Edits to a minibinder against a sigma-70 family sigma factor

The target was a sigma-70 family RNA polymerase sigma factor from Bacteroidota.

Target sequence: MSSHLSENEVIAGIKRHDVRILESIYRKHYPIIEAFVLHNNGSREEARDVFQEAMIIIYNKSRAGALELRCRFGTYLYAVCKKIWMQERRKYSLHLDLLKKKPLVVHDSGPEQDLLLQKYARKLFDKHFAALSPDCQQILQMYFNELSVEQIRAAMNYKNQHHAADRKYRCKKSLIKRIMNDPLFERIQNEQR

Starting binder sequence: MSSDSDISYFLMMIDVVYEMVEEVLEKISSSSDDDDDDVDELESMLSLLLRLLFALLSSYFSQ

The two are predicted to dock like this:
Amino acid sequence: MSSHLSENEVIAGIKRHDVRILESIYRKHYPIIEAFVLHNNGSREEARDVFQEAMIIIYNKSRAGALELRCRFGTYLYAVCKKIWMQERRKYSLHLDLLKKKPLVVHDSGPEQDLLLQKYARKLFDKHFAALSPDCQQILQMYFNELSVEQIRAAMNYKNQHHAADRKYRCKKSLIKRIMNDPLFERIQNEQR
Amino acid sequence: MSSDSDISYFLMMIDVVYEMVEEVLEKISSSSDDDDDDVDELESMLSLLLRLLFALLSSYFSQ
């Protein structure tokens, strides 16, 4: 059910312009980038431009042999898109000033708001990760250390990859459910309004 | 050692939030009622999750 593409397979597909892999990246990740841009007062056209520019940057890095991911590809892609978006918004705001037009406020939460959100996120995750079963804690740690489903299967001594993938999926869903039901999560949500 | 554990744990937080965004987006796209209170609540949750993802990535990639 979950993707069996490793980060190395994704990078290799980008490097060789593999249409199937590029399409998979777009289908999986573009909706999230679009949502980010739209929620930050951008347009769908700007979202497409940001995504395309990010993919070009990643392609060039992969071709130069300079791309080694220590995180999920989607996480890295989002970070690149975020950086592009923030730089484009600074340029746009500066242009309005130079043309003596009413400047648009760049909607950036600022470093203090980001740090507060990070603190709340850490508290929620610490609480609910610790409440997971020991096997779920082990599975998720291995998953985020970039172990493949097969490596998790072997380490946990599960009977097959399907069982390991199912356990991983259920462990993640259990964590998400616990976090989203926590009253602190609802309070953070209200403070953002 | 603690640095490696913190990085792994931090990446887990990011991945989980990323999956939450995917889930909420899927629920919004499958809704046929644009004026539903459920859609408004999902949009509010999406906004929070995207802000949270932004904040977590600022810590990880800006340094």

All structures and binding outcomes described here were predicted by computation rather than measured.

1. With M12Y/L50K in place, predicted binding was weaker than for the starting design, which remained the current lead. Binder M12 had rested against target F129 and F144, and binder L50 against target A35, F36 and H39. The variant could not be placed reliably. Crowding at the first site or a charge in the largely nonpolar second may have been responsible.

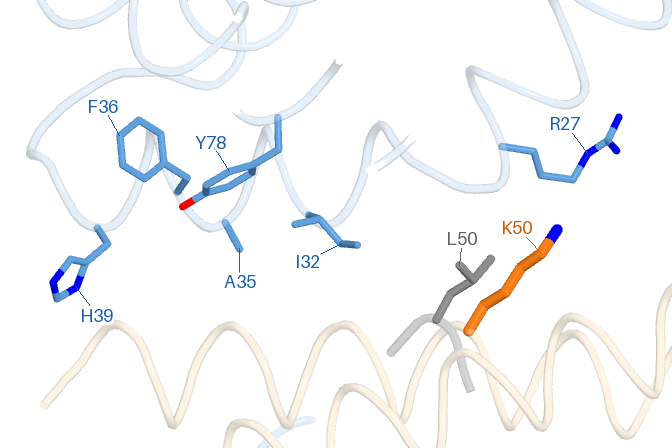
L50K near target A35, F36 and H39, with the old side chain gray, the new one orange and target residues blue. The close-ups each come from a single predicted structure, whose polar contacts are dashed; some don't hold up in repeat predictions, and the text doesn't count them.

2. According to the prediction, V17Y made the binder far better at holding the target. Valine had touched target F125, whereas tyrosine reached target A121 and hydrogen-bonded to its backbone. Binder M12 also gained contact with target F125 and L140. The long ring probably carried its hydroxyl to a polar partner within an otherwise greasy patch. This variant became the current lead.

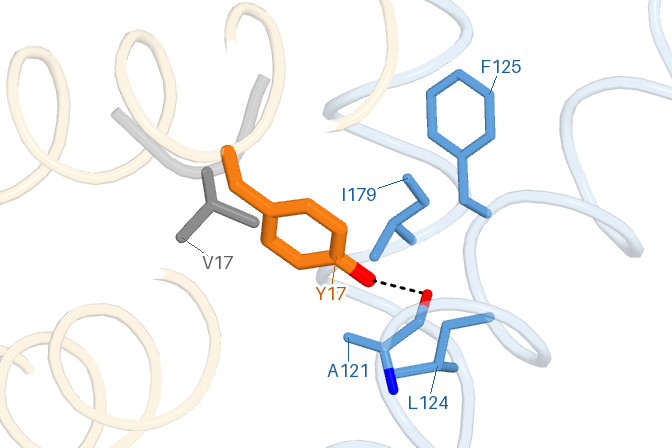
V17Y among target A121, L124, F125 and I179.

3. Once E23I was introduced, the modelled interaction was essentially unchanged, and the edit was not kept. Isoleucine retained the glutamate's contact with target I176 but lost its salt bridge to target K173. That bridge was either dispensable or offset by new ones from binder D15 to target R72 and K172.

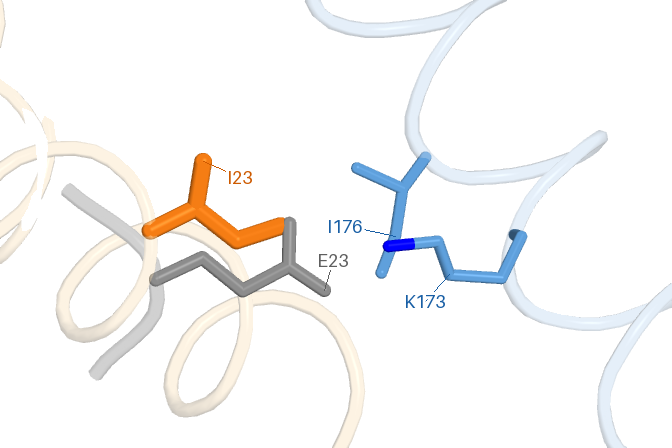
E23I beside target K173 and I176.

4. With Y9L/M12F/Y17M/M20L in place, predicted binding was far weaker than for the current lead. Binder L9 lacked the tyrosine's hydrogen bond to target D126, and binder M17 only grazed target A121, without the backbone bond. Binder F12 and L20 still met hydrophobic partners. Losing both hydroxyls was a plausible cause, although no edit was isolated.

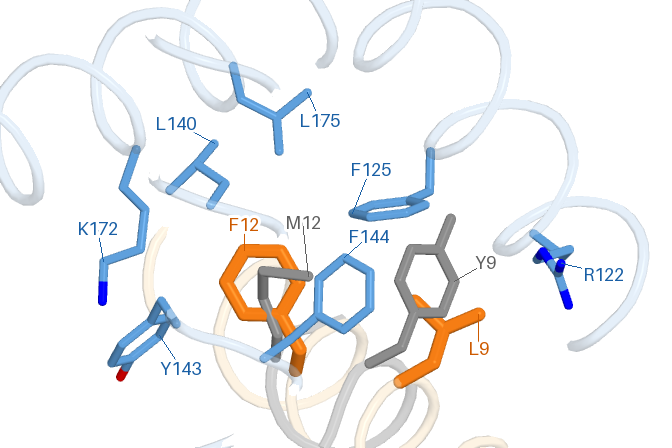
M12F and Y9L near target F125, L140, Y143 and F144.

5. S8R/Y18E improved the binder's predicted hold on the target. Serine had hydrogen-bonded to target N145; arginine lay along target F144 and N145 and formed a salt bridge with neighboring E146. At binder position 18, glutamate gave up the ring's broad packing and its bond to target H29, but bonded to target T75. Either new polar pairing could have helped, and both edits entered the current lead.

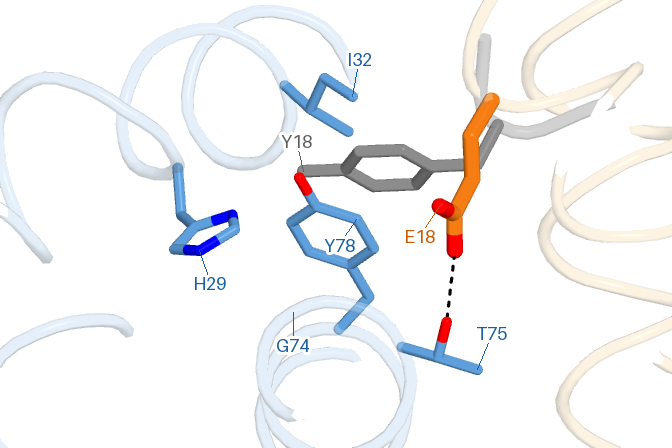
Y18E near target H29, I32, T75 and Y78.

6. Once M20L/S59G was introduced, the computed interaction weakened sharply, leaving no dependable binding arrangement. Binder M20 had nestled against target I176, I179 and M180, while binder S59 had hydrogen-bonded to target Q118. Branched leucine may have fitted less well than flexible methionine, or glycine may have loosened the binder's second helix.

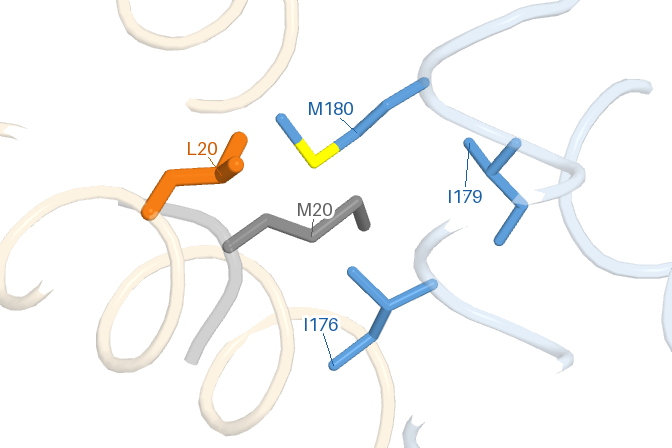
M20L laid onto the earlier design's pose, beside target I176, I179 and M180.

7. With E23M in place, predicted binding roughly matched that of the current lead, which was retained. Methionine traded the salt bridge to target K173 for contact with target I176. Together with E23I, this suggested that the position did not require a charge.

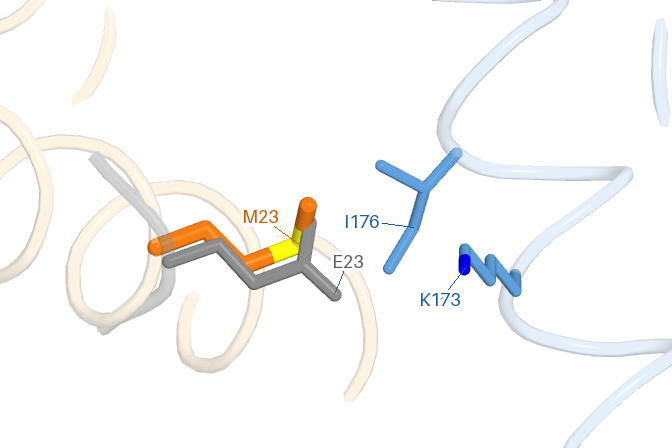
E23M beside target K173 and I176.

8. According to the prediction, L48K/F61Y left the binder about as good at holding the target, and neither edit was kept. Lysine preserved leucine's contacts with target F185 and I188, presumably through its hydrocarbon stem, and bonded to the backbone of target E186. Tyrosine stayed against target Y76 and A79 but lost phenylalanine's contacts with target C71 and T75.

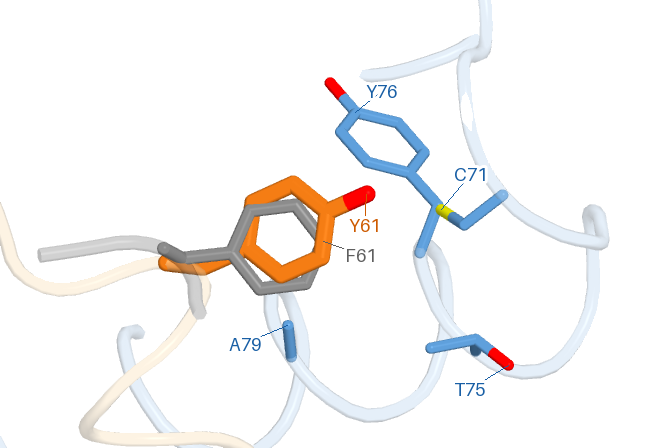
F61Y near target C71, T75, Y76 and A79.

9. Once Y9N/Y17K/E18D/Y60W was introduced, the predicted interaction became much weaker, and the binder's placement was uncertain. Binder Y9, Y17 and E18 had hydrogen-bonded to target D126, A121 and T75 respectively, while binder Y60 had scarcely reached the target. Changing the length or chemistry of three bonding side chains together probably removed too much support.

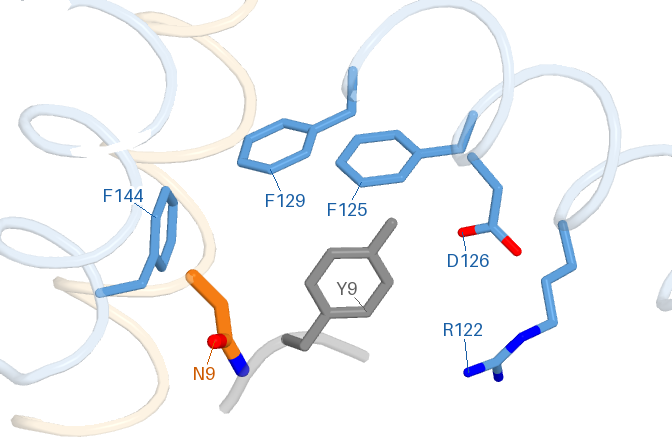
Y9N laid onto the earlier design's pose, near target F125, D126 and F129.

10. With S59K in place, modelled binding was weaker than for the current lead. Lysine still touched target Q118 but lost serine's hydrogen bond to it, and the binder's first helix lost contacts with target C71 and I32. The longer, charged side chain may have disturbed the fit beyond its own site.

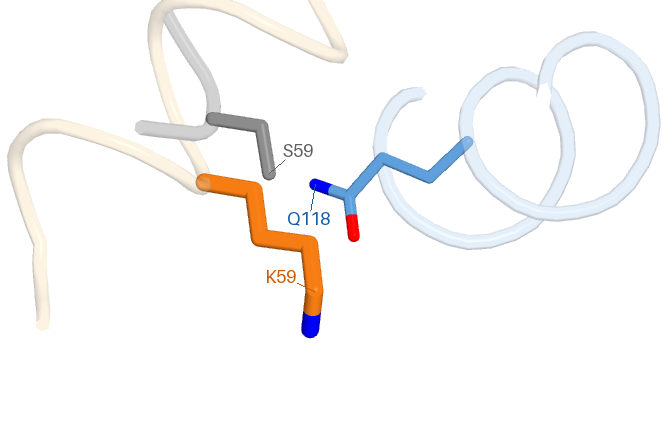
S59K beside target Q118.

11. D15E/L50Y/L52Y/S58N worsened the binder's predicted hold on the target. The binder shifted, with its position 50 leaving target A35, F36 and H39 for L104, and its position 58 leaving target K82 for R72 and T75. Binder E15 kept only the salt bridge to target K172. Binder Y52 touched more of the target than leucine had, but the bulkier rings may have forced a poorer overall seating.

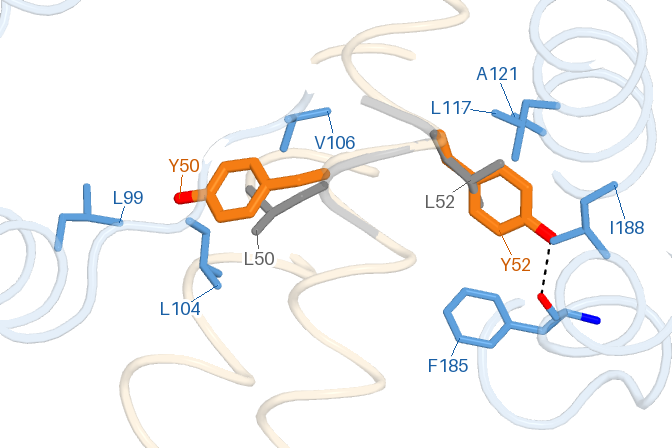
L52Y and L50Y near target L104, L117, F185 and I188, with the old binder laid onto the new pose.

12. Once L11G/Y17F/M20Y/L56V was introduced, the computed interaction weakened greatly. Phenylalanine still met target A121 but had no hydroxyl for the backbone bond, consistent with that bond mattering. The other edits could also have contributed: glycine lost contact with target C71, tyrosine lost methionine's contact with target I179, and the shorter valine only brushed target A121.

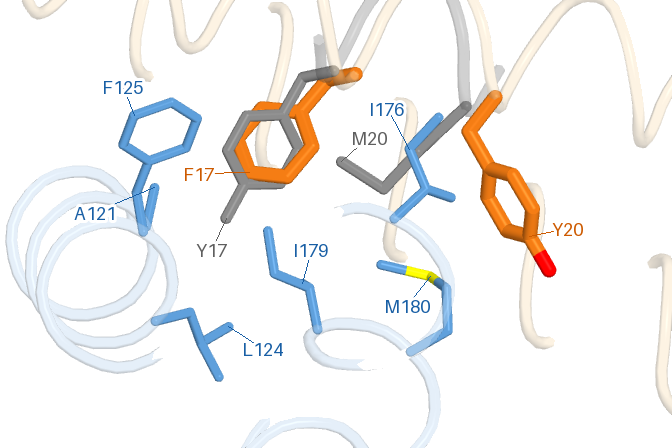
Y17F and M20Y near target A121, I176, I179 and M180.

13. With E19D/L57I/S59A/F61L in place, predicted binding was about the same, so the current lead stood. Binder D19 kept the salt bridge to target K172 but not K173. Binder I57 added contacts with target T75 and A79, perhaps compensating for the smaller leucine at position 61. Alanine lost the hydrogen bond to target Q118, hinting that this loss alone did not explain S59K.

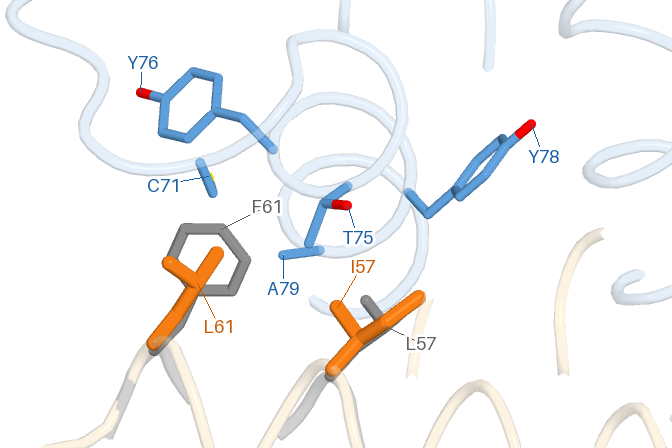
F61L and L57I near target T75, Y76, Y78 and A79.

14. According to the prediction, F61L alone made the binder neither clearly better nor worse, and it was not adopted. Leucine kept contact with target A79 and reached K83, while losing target C71, T75 and Y76. An aromatic ring appeared unnecessary here.

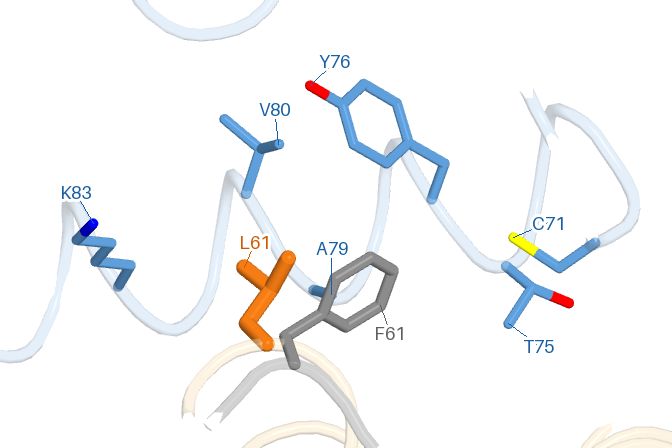
F61L near target C71, Y76, A79 and K83.

15. Once V16I/V24W was introduced, the modelled interaction weakened severely, and no trustworthy complex emerged. Binder V16 had sat against target F125 and L175, while binder V24 had only skimmed target M180. Both edits added bulk, so crowding was possible, but the contacts could not establish the cause.

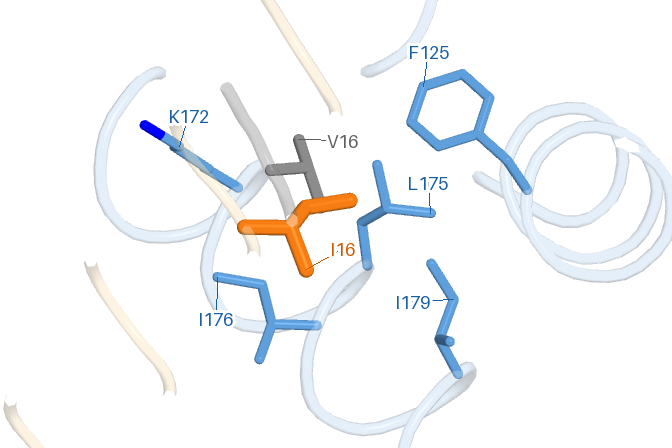
V16I laid onto the earlier design's pose, near target F125, L175 and I176.

16. With M12L/E19D/M45Q/S58D in place, predicted binding was stronger, and all four edits joined the current lead. Binder D58 replaced serine's hydrogen bond to target K82 with a salt bridge, despite lying near the like-charged target D114. Binder L12 kept methionine's hydrophobic partners, binder D19 still paired with target K172, and binder position 45 moved from target F185 to M180. The new salt bridge was a plausible contributor, but was never tested alone.

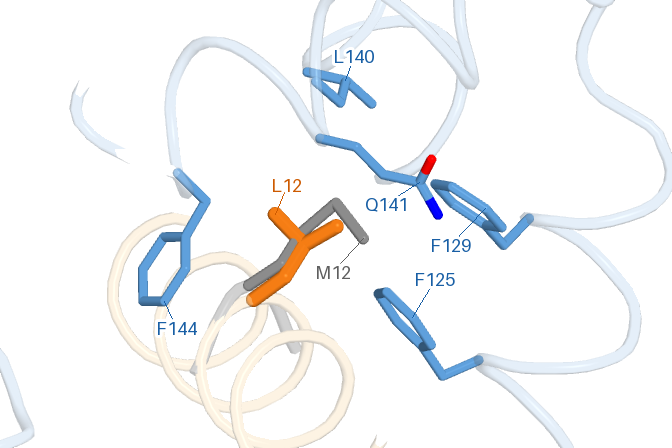
M12L among target F125, F129, L140 and F144.

17. S44Y/Y60R made the binder's predicted hold on the target far worse. Tyrosine hydrogen-bonded to the backbone of target Q189 and R193, the residues serine had already engaged. At binder position 60, arginine lost the contact with target C71 and lay near target R122. Repulsion between the arginines may have hurt, as may the added bulk at position 44.

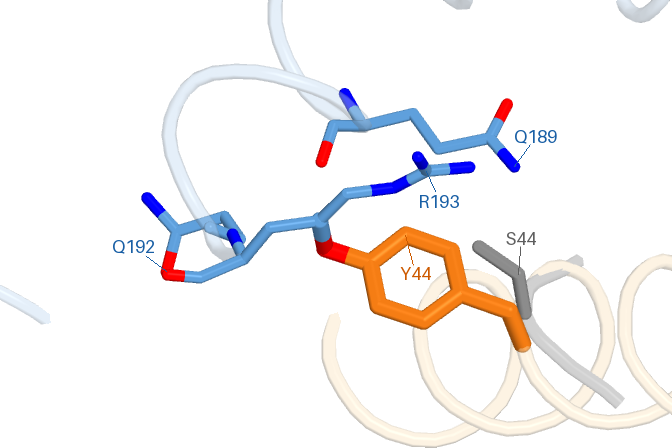
S44Y near target Q189, Q192 and R193, with the old binder laid onto the new pose.

18. Once F54A was introduced, the predicted interaction persisted almost unaltered, and the current lead was retained. Phenylalanine had touched target I32, F36, Y78 and K82, whereas alanine reached only the last. Binder L53 gained contact with target Y78 and binder R8 regained its bridge to target E146, possibly offsetting the loss.

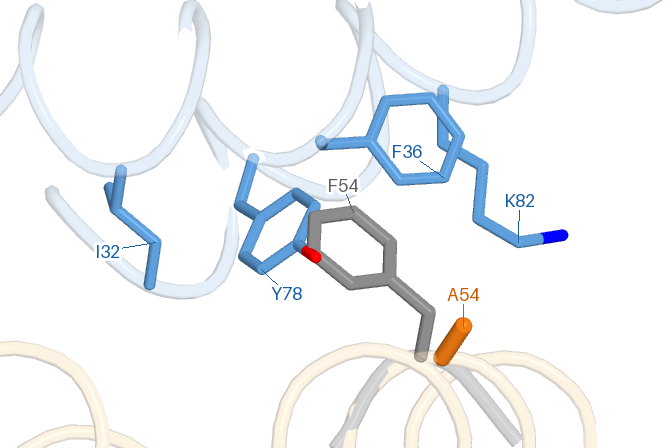
F54A near target I32, F36, Y78 and K82.

The best design was variant 16, which carried S8R/M12L/V17Y/Y18E/E19D/M45Q/S58D. Its interface was modelled confidently, and it was predicted to bind far better than the starting design.

Final binder sequence: MSSDSDIRYFLLMIDVYEDMVEEVLEKISSSSDDDDDDVDELESQLSLLLRLLFALLDSYFSQ

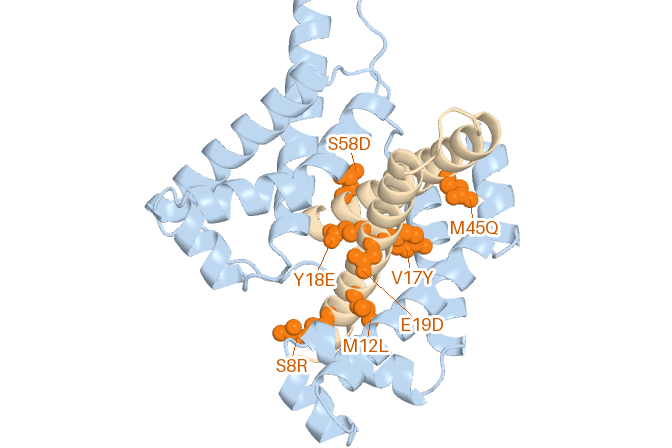
The whole final complex, with the target pale blue, the binder pale orange and side chains that differ from the start as orange spheres.

The predictions most clearly favored tyrosine at binder position 17, reaching the backbone of target A121. Around it, binder Y9, L12, V16 and M20 covered the hydrophobic surface formed by target F125, F129, F144, L175 and I179. On the second helix, binder L50 and L52 supplied nonpolar contacts with target F36 and L117 respectively. The favored design also matched charges, with binder D15 and D19 facing target K172 and binder D58 facing target K82. Support for binder R8, E18 and D58 came only from combined edits. Binder positions 23, 54 and 61 tolerated the single edits tried.

The predictions disfavored lysine at binder position 59. They also disfavored every variant that replaced binder Y9, Y17, M20 or L50, enlarged binder V16 and V24, or put arginine at binder position 60 near target R122, although each of those edits came with others.